# Side-chain changes in a nanobody designed against a Haloferax output domain protein

The starting design was a 116-residue nanobody (VHH), modelled against a halobacterial output domain-containing protein from Haloferax, possibly a single domain of it. All structures and binding outcomes here were computed, and none was measured.

Target sequence: MNTATFPSKPDVERRLRPGRDVLTKTIVDLAMELDVDPRAQSKRLQDVIDLDALYALVKDPDEPETDIQVSFRIWDITYVVTPTSVAATKLH

Starting design: QVQLQESGGGLVQPGGSLRLSCAASGDISSLKVMGWYRQSPGKQRELVATIFSNGSILHVYSVKGRFTISRENAKNAWYLQMNSLKPEDTGVYYCHAISYSDRRSWGQGTQVTVSS

A model of the two together, with the target as the first chain:
Amino acid sequence: MNTATFPSKPDVERRLRPGRDVLTKTIVDLAMELDVDPRAQSKRLQDVIDLDALYALVKDPDEPETDIQVSFRIWDITYVVTPTSVAATKLH
Amino acid sequence: QVQLQESGGGLVQPGGSLRLSCAASGDISSLKVMGWYRQSPGKQRELVATIFSNGSILHVYSVKGRFTISRENAKNAWYLQMNSLKPEDTGVYYCHAISYSDRRSWGQGTQVTVSS
């Protein structure tokens, strides 16, 4: 049994519903749950990651059962995106 | 629609290196996703690495630090540098692309075998 890295830290997660705009909203909502206001940050999401491209990658109809996990960091938050979920962990 | 062709696969010893190339038939500025998948025997195809049109790069956890994706817009190509290869990296490697119109392209695959 591997020890999951995320359960031992503050970790918020939300189901990723279908829809391109939903990914962006989910990322923003999770930041707010971690008391991070994206509007107050100098880096914008679009400067770090192409959200259209990320959504197309994780929701690829040619690979509907893939175990893809994609991570990126912005605003001192590490995000992990899967076909069904977005998880966020705040850095110190 | 772009057509993709992989090259650079082969047999290598554990700890060795290979460099895969993906050549696209058209201008890769039309692509929002350029990437590599692999399929090991008996397993589902899995993402290995991706480079997005804005230059950001994603790797899966199992290859992070060992594999590097890069692109060369002038040659309409992207690459996967694979270092510190392990037997579990054995599989067929496919290049993959998604256009801004959400059209998806796959290469035919190149075999990578890591064996002593």

Numbering runs sequentially along each chain, without an antibody scheme, and residues are the binder's unless marked as the target's. The three binding loops, CDR1 to CDR3, gathered around the target helix containing A53 and L57, while the framework reached the acidic target loop around E63. Each variant was built on the incumbent, the best design up to that point.

## 1. L58G

L58, in CDR2, packed against target I49 and V70. Predicted affinity improved over the starting design, and L58G was carried forward.

Glycine only grazed target V70 and S71. Contacts shifted elsewhere, with K32 reaching target A56 and Y37 target T66, while L47 left target L57. Removing the side chain may have let CDR2 settle more comfortably against the target strand.

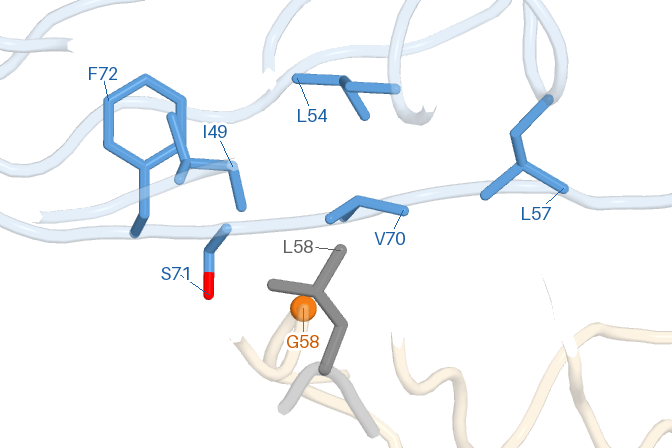
L58G near target I49, V70 and S71, with the old side chain in gray, the new in orange and target residues in blue. The close-ups each come from a single predicted structure, whose polar contacts are dashed; the text follows the consensus of the predictions, so the two can differ.

## 2. K32R, I57K and G58F

K32, in CDR1, lay against target A53 and A56. I57 brushed target I49, and G58 target V70 and S71. Modelled binding deteriorated, and the incumbent stayed.

R32 packed on target D52 and A53, F58 on target V70, and K57 found no steady partner. R45 lost a backbone hydrogen bond to target D67. Renewed bulk at position 58 was a plausible cause, but was not tested alone.

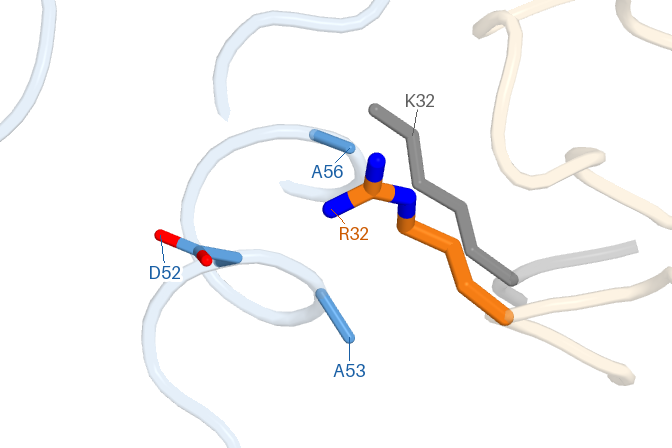
K32R beside target D52, A53 and A56.

## 3. Y100R

Y100, in CDR3, had no steady target contact. The variant's predicted affinity was essentially maintained, and the change was not adopted.

Arginine formed a salt bridge with target D50, while H59 lost a backbone hydrogen bond to target S71. The two effects may have cancelled, and exposed salt bridges often add little because water competes for both charges.

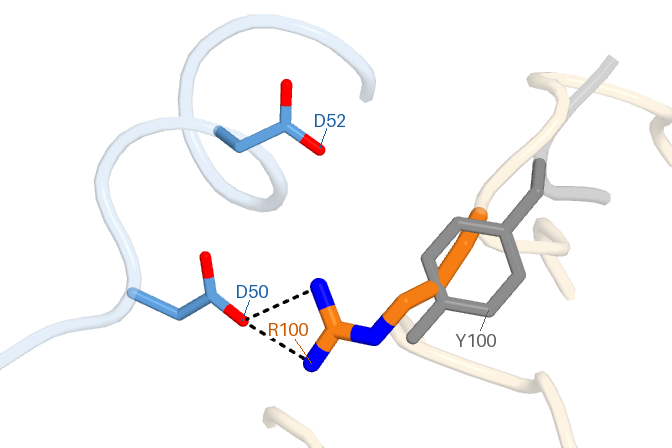
Y100R near target D50 and D52.

## 4. K32E, F52H and S56A

K32 touched target A53 and A56. In CDR2, F52 covered target I49, D50, A53, L54 and L57, while S56 touched target I49 and hydrogen-bonded to the target D50 backbone. Predicted affinity fell far below the incumbent's.

No reliable pose emerged. The variant put negative charge near an acidic surface, made a hydrophobic contact more polar and removed a hydroxyl, and any of these could have contributed.

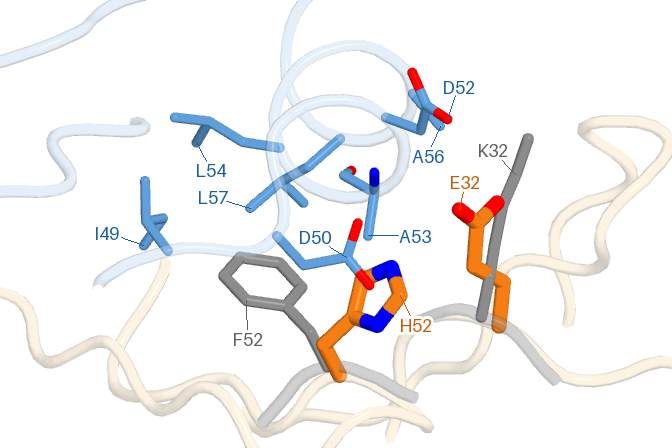
F52H and K32E laid onto the earlier pose, near target I49, D50, D52, A53 and L57.

## 5. T50K

T50, in CDR2, packed against target L57. Computed binding deteriorated sharply, and the change was dropped.

The complex could not be modelled with confidence. A long, charged lysine was probably a poor fit for a compact site facing leucine.

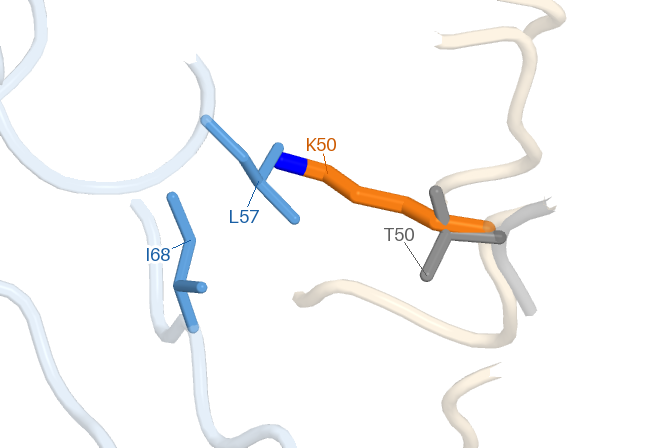
T50K laid onto the earlier pose, near target L57 and I68.

## 6. F52L

F52 spanned the largely hydrophobic target patch of I49, A53, L54 and L57. The variant's predicted affinity decreased steeply.

Its placement on the target was uncertain. Leucine is also hydrophobic, so this single change suggested that the patch needed the broad, flat ring of phenylalanine.

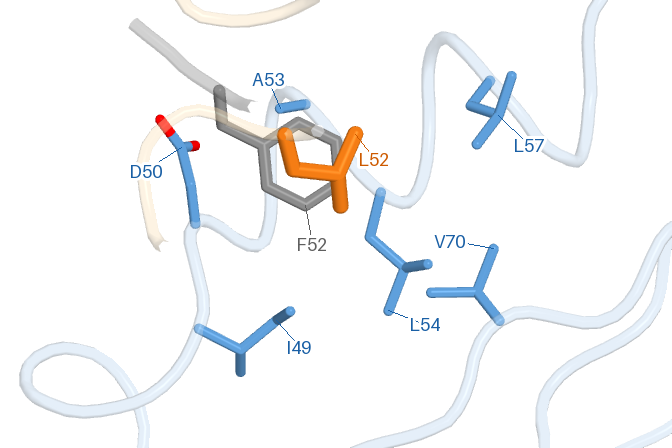
F52L facing target I49, A53, L54, L57 and V70.

## 7. T50N

T50 still rested on target L57. The prediction was a large decline in affinity from the incumbent.

No dependable pose was found. Asparagine is close to threonine in size but lacks its methyl group and branched shape, so a polar amide may have packed poorly against leucine.

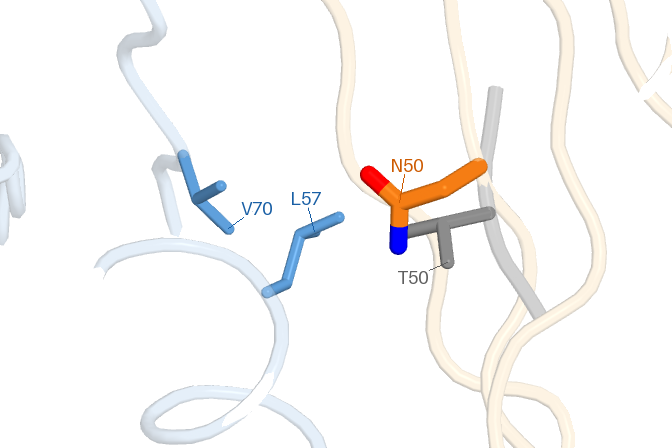
T50N near target L57 and V70.

## 8. S56D, I98L and R104H

S56 hydrogen-bonded to the target D50 backbone. In CDR3, I98 packed on target A56 and L57, and R104 hydrogen-bonded to the target A56 backbone. Modelled binding deteriorated greatly, and all three changes were discarded.

The variant had no convincing pose. Adding aspartate and removing arginine both made the binder more negative against an acidic target, though the reshaped side chain at position 98 could also have mattered.

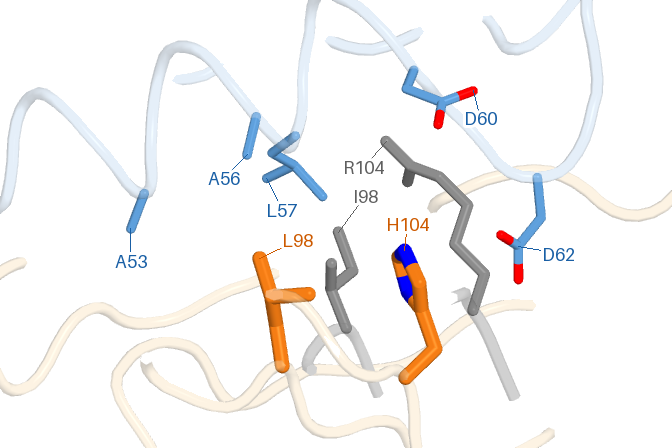
R104H and I98L near target A56, L57, D60 and D62.

## 9. T50V

The incumbent's T50 contacted target L57. The variant's predicted affinity decreased, and threonine was retained.

Valine still packed on target L57, but I98 lost its contact there, K32 left target A56, and D102 lost a salt bridge to target K59. Valine cost less than lysine or asparagine, suggesting that threonine's branched shape mattered most and that its hydroxyl also helped.

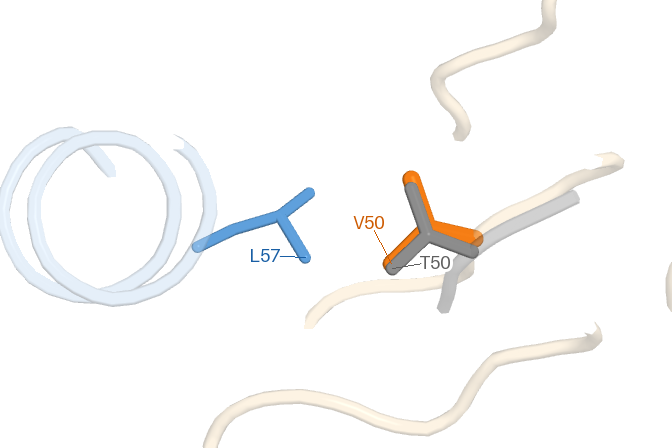
T50V against target L57.

## 10. V33Y

V33, in CDR1, packed against target A53 and L57. Computed affinity dropped well below the incumbent's.

No trustworthy pose remained. Tyrosine was probably too large for the space against the target helix.

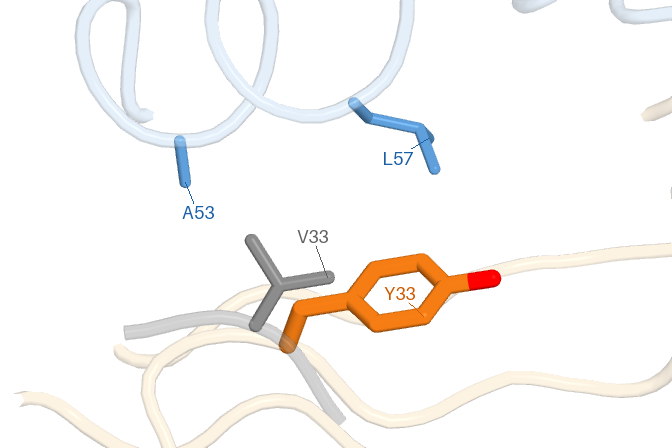
V33Y facing target A53 and L57.

## 11. F52Y, G58Y and I98L

F52 covered the hydrophobic patch, G58 grazed target V70 and S71, and I98 lay on target A56 and L57. Predicted binding deteriorated severely.

The binder could not be placed confidently. A hydroxyl at the patch, a large ring beside the target strand and altered branching against the helix were all possible causes.

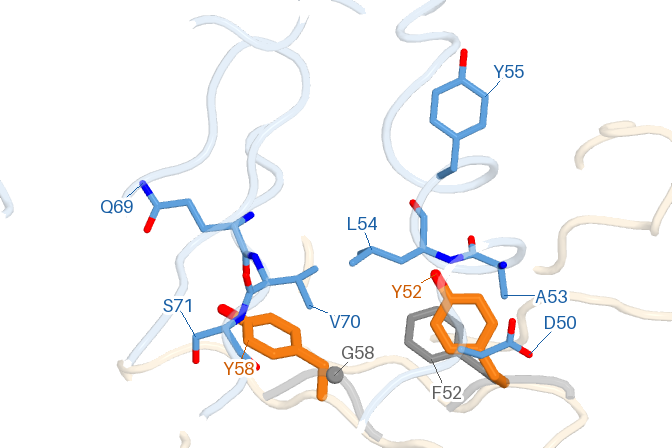
F52Y and G58Y laid onto the earlier pose, near target A53, L54, V70 and S71.

## 12. S56N

S56 touched target I49 and hydrogen-bonded to the target D50 backbone. The variant's expected affinity decreased, and serine was kept.

Asparagine still touched target I49 but bonded to the target V48 backbone instead, and the pose shifted. F52 gained target V70, while K32, Y37 and Q44 lost contacts. The larger side chain may have nudged the binder into a poorer overall fit.

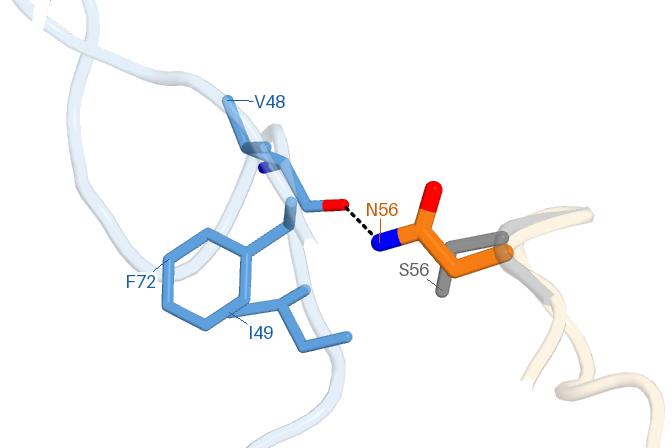
S56N near target V48, I49 and F72, with the old binder laid onto the new pose.

## 13. S53H

S53, in CDR2, hydrogen-bonded to target D50. Predicted affinity improved over the incumbent, and S53H was carried forward alongside L58G.

Histidine made only marginal contact with target D50, while Y61 gained packing on target F6 and R104 on target D60. The local contacts did not explain the gain, which may have been indirect.

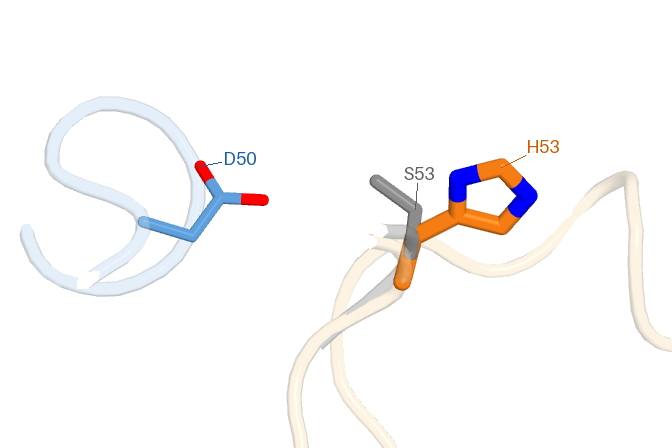
S53H beside target D50.

## 14. M34T

M34, in CDR1, made no steady contact with the target. Modelled binding deteriorated sharply, and methionine stayed.

Threonine also made no steady contact, but N54 lost its packing on target D50 and Q44 a hydrogen bond to the target E65 backbone. This position usually points into a nanobody's core, so a smaller, polar residue may have undermined support for the loops.

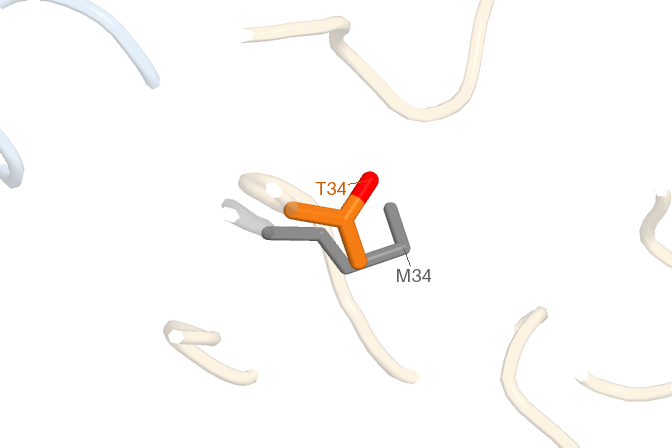
M34T, with no target residue close enough to be drawn.

## 15. N54Q, D102L and R104K

N54, in CDR2, packed on target D50. In CDR3, D102 formed a salt bridge with target K59, while R104 formed one with target D62 and hydrogen-bonded to the backbone of target A56 and D60. The variant's predicted affinity increased, and it became the incumbent.

The pose shifted. Q54 hydrogen-bonded to the backbone of target Q46 and I49 and packed along target D47 to I49. L102 skimmed target D52 and A53. K104 formed a salt bridge with target D60, and K32 one with target D50, while V33 left target A53. Glutamine's longer reach and the removal of a negative charge could both have helped, but no variant separated the changes.

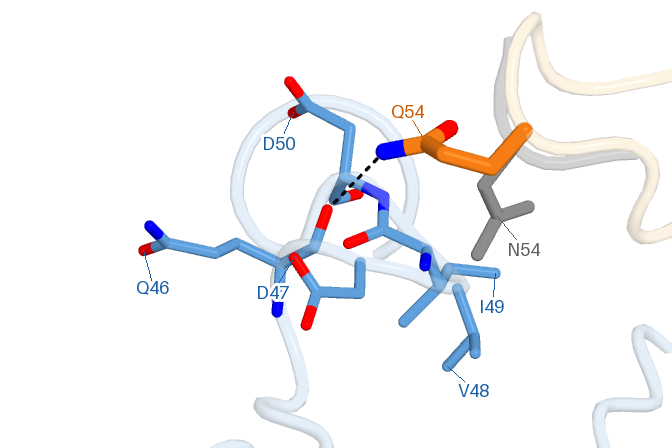
N54Q along target Q46 to D50, with the old binder laid onto the new pose.

## 16. F52Y, G58N and H59K

F52 packed on target I49, A53, L54, L57 and V70. G58 lightly touched target I68 to V70, and H59, also in CDR2, made a backbone-to-backbone hydrogen bond with target Q69. Predicted affinity declined from the incumbent, which was retained.

The binder adopted a different pose. Y52 touched only target I49 and D50, and K59 had no steady contact. N58 hydrogen-bonded to the target S71 backbone and packed on target F72. Reduced coverage of the hydrophobic patch was a likely cost, though not attributable to any one change.

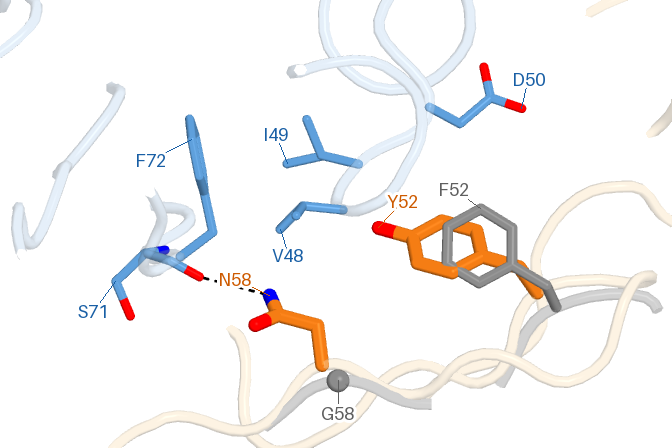
F52Y and G58N near target I49, D50, S71 and F72, with the old binder laid onto the new pose.

## The resulting design

Variant 15 was the best overall, carrying S53H, N54Q, L58G, D102L and R104K. Its interface was modelled with confidence, and its predicted binding was far better than the starting design's.

Final design: QVQLQESGGGLVQPGGSLRLSCAASGDISSLKVMGWYRQSPGKQRELVATIFHQGSIGHVYSVKGRFTISRENAKNAWYLQMNSLKPEDTGVYYCHAISYSLRKSWGQGTQVTVSS

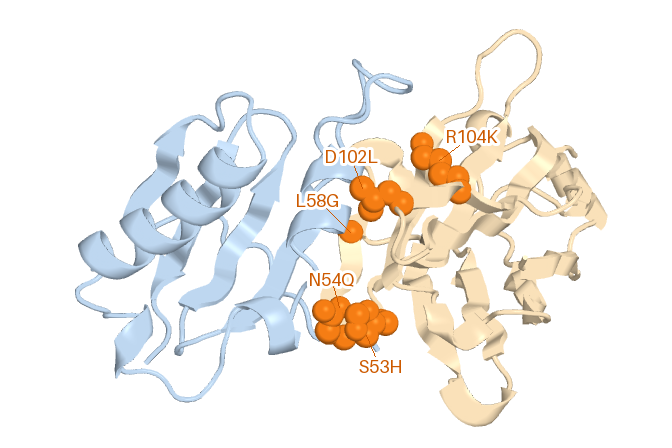
The final complex, with the target in pale blue, the binder in pale orange and side chains differing from the start as orange spheres.

## What the target wants from a binder

The predictions favored a close hydrophobic fit, with phenylalanine at position 52 across target I49, A53, L54, L57 and V70, and threonine at 50 against target L57. I98 shared that leucine, but was never changed alone.

Around this core, they favored backbone hydrogen bonds: Q54 and S56 to the target segment from Q46 to I49, and the main chain of I57, H59 and Y61 to target S71, Q69 and D67. Glycine at 58 may have made room for that pairing, and histidine outperformed serine at 53 for unclear reasons. Lysines at 32 and 104 complemented target D50 and D60, although an extra salt bridge from position 100 brought no gain.

The predictions argued against replacing T50 or F52, enlarging V33 or S56, and shrinking M34 despite its lack of target contact. Added negative charge and restored bulk at 58 also appeared unfavorable, but only in variants with several changes.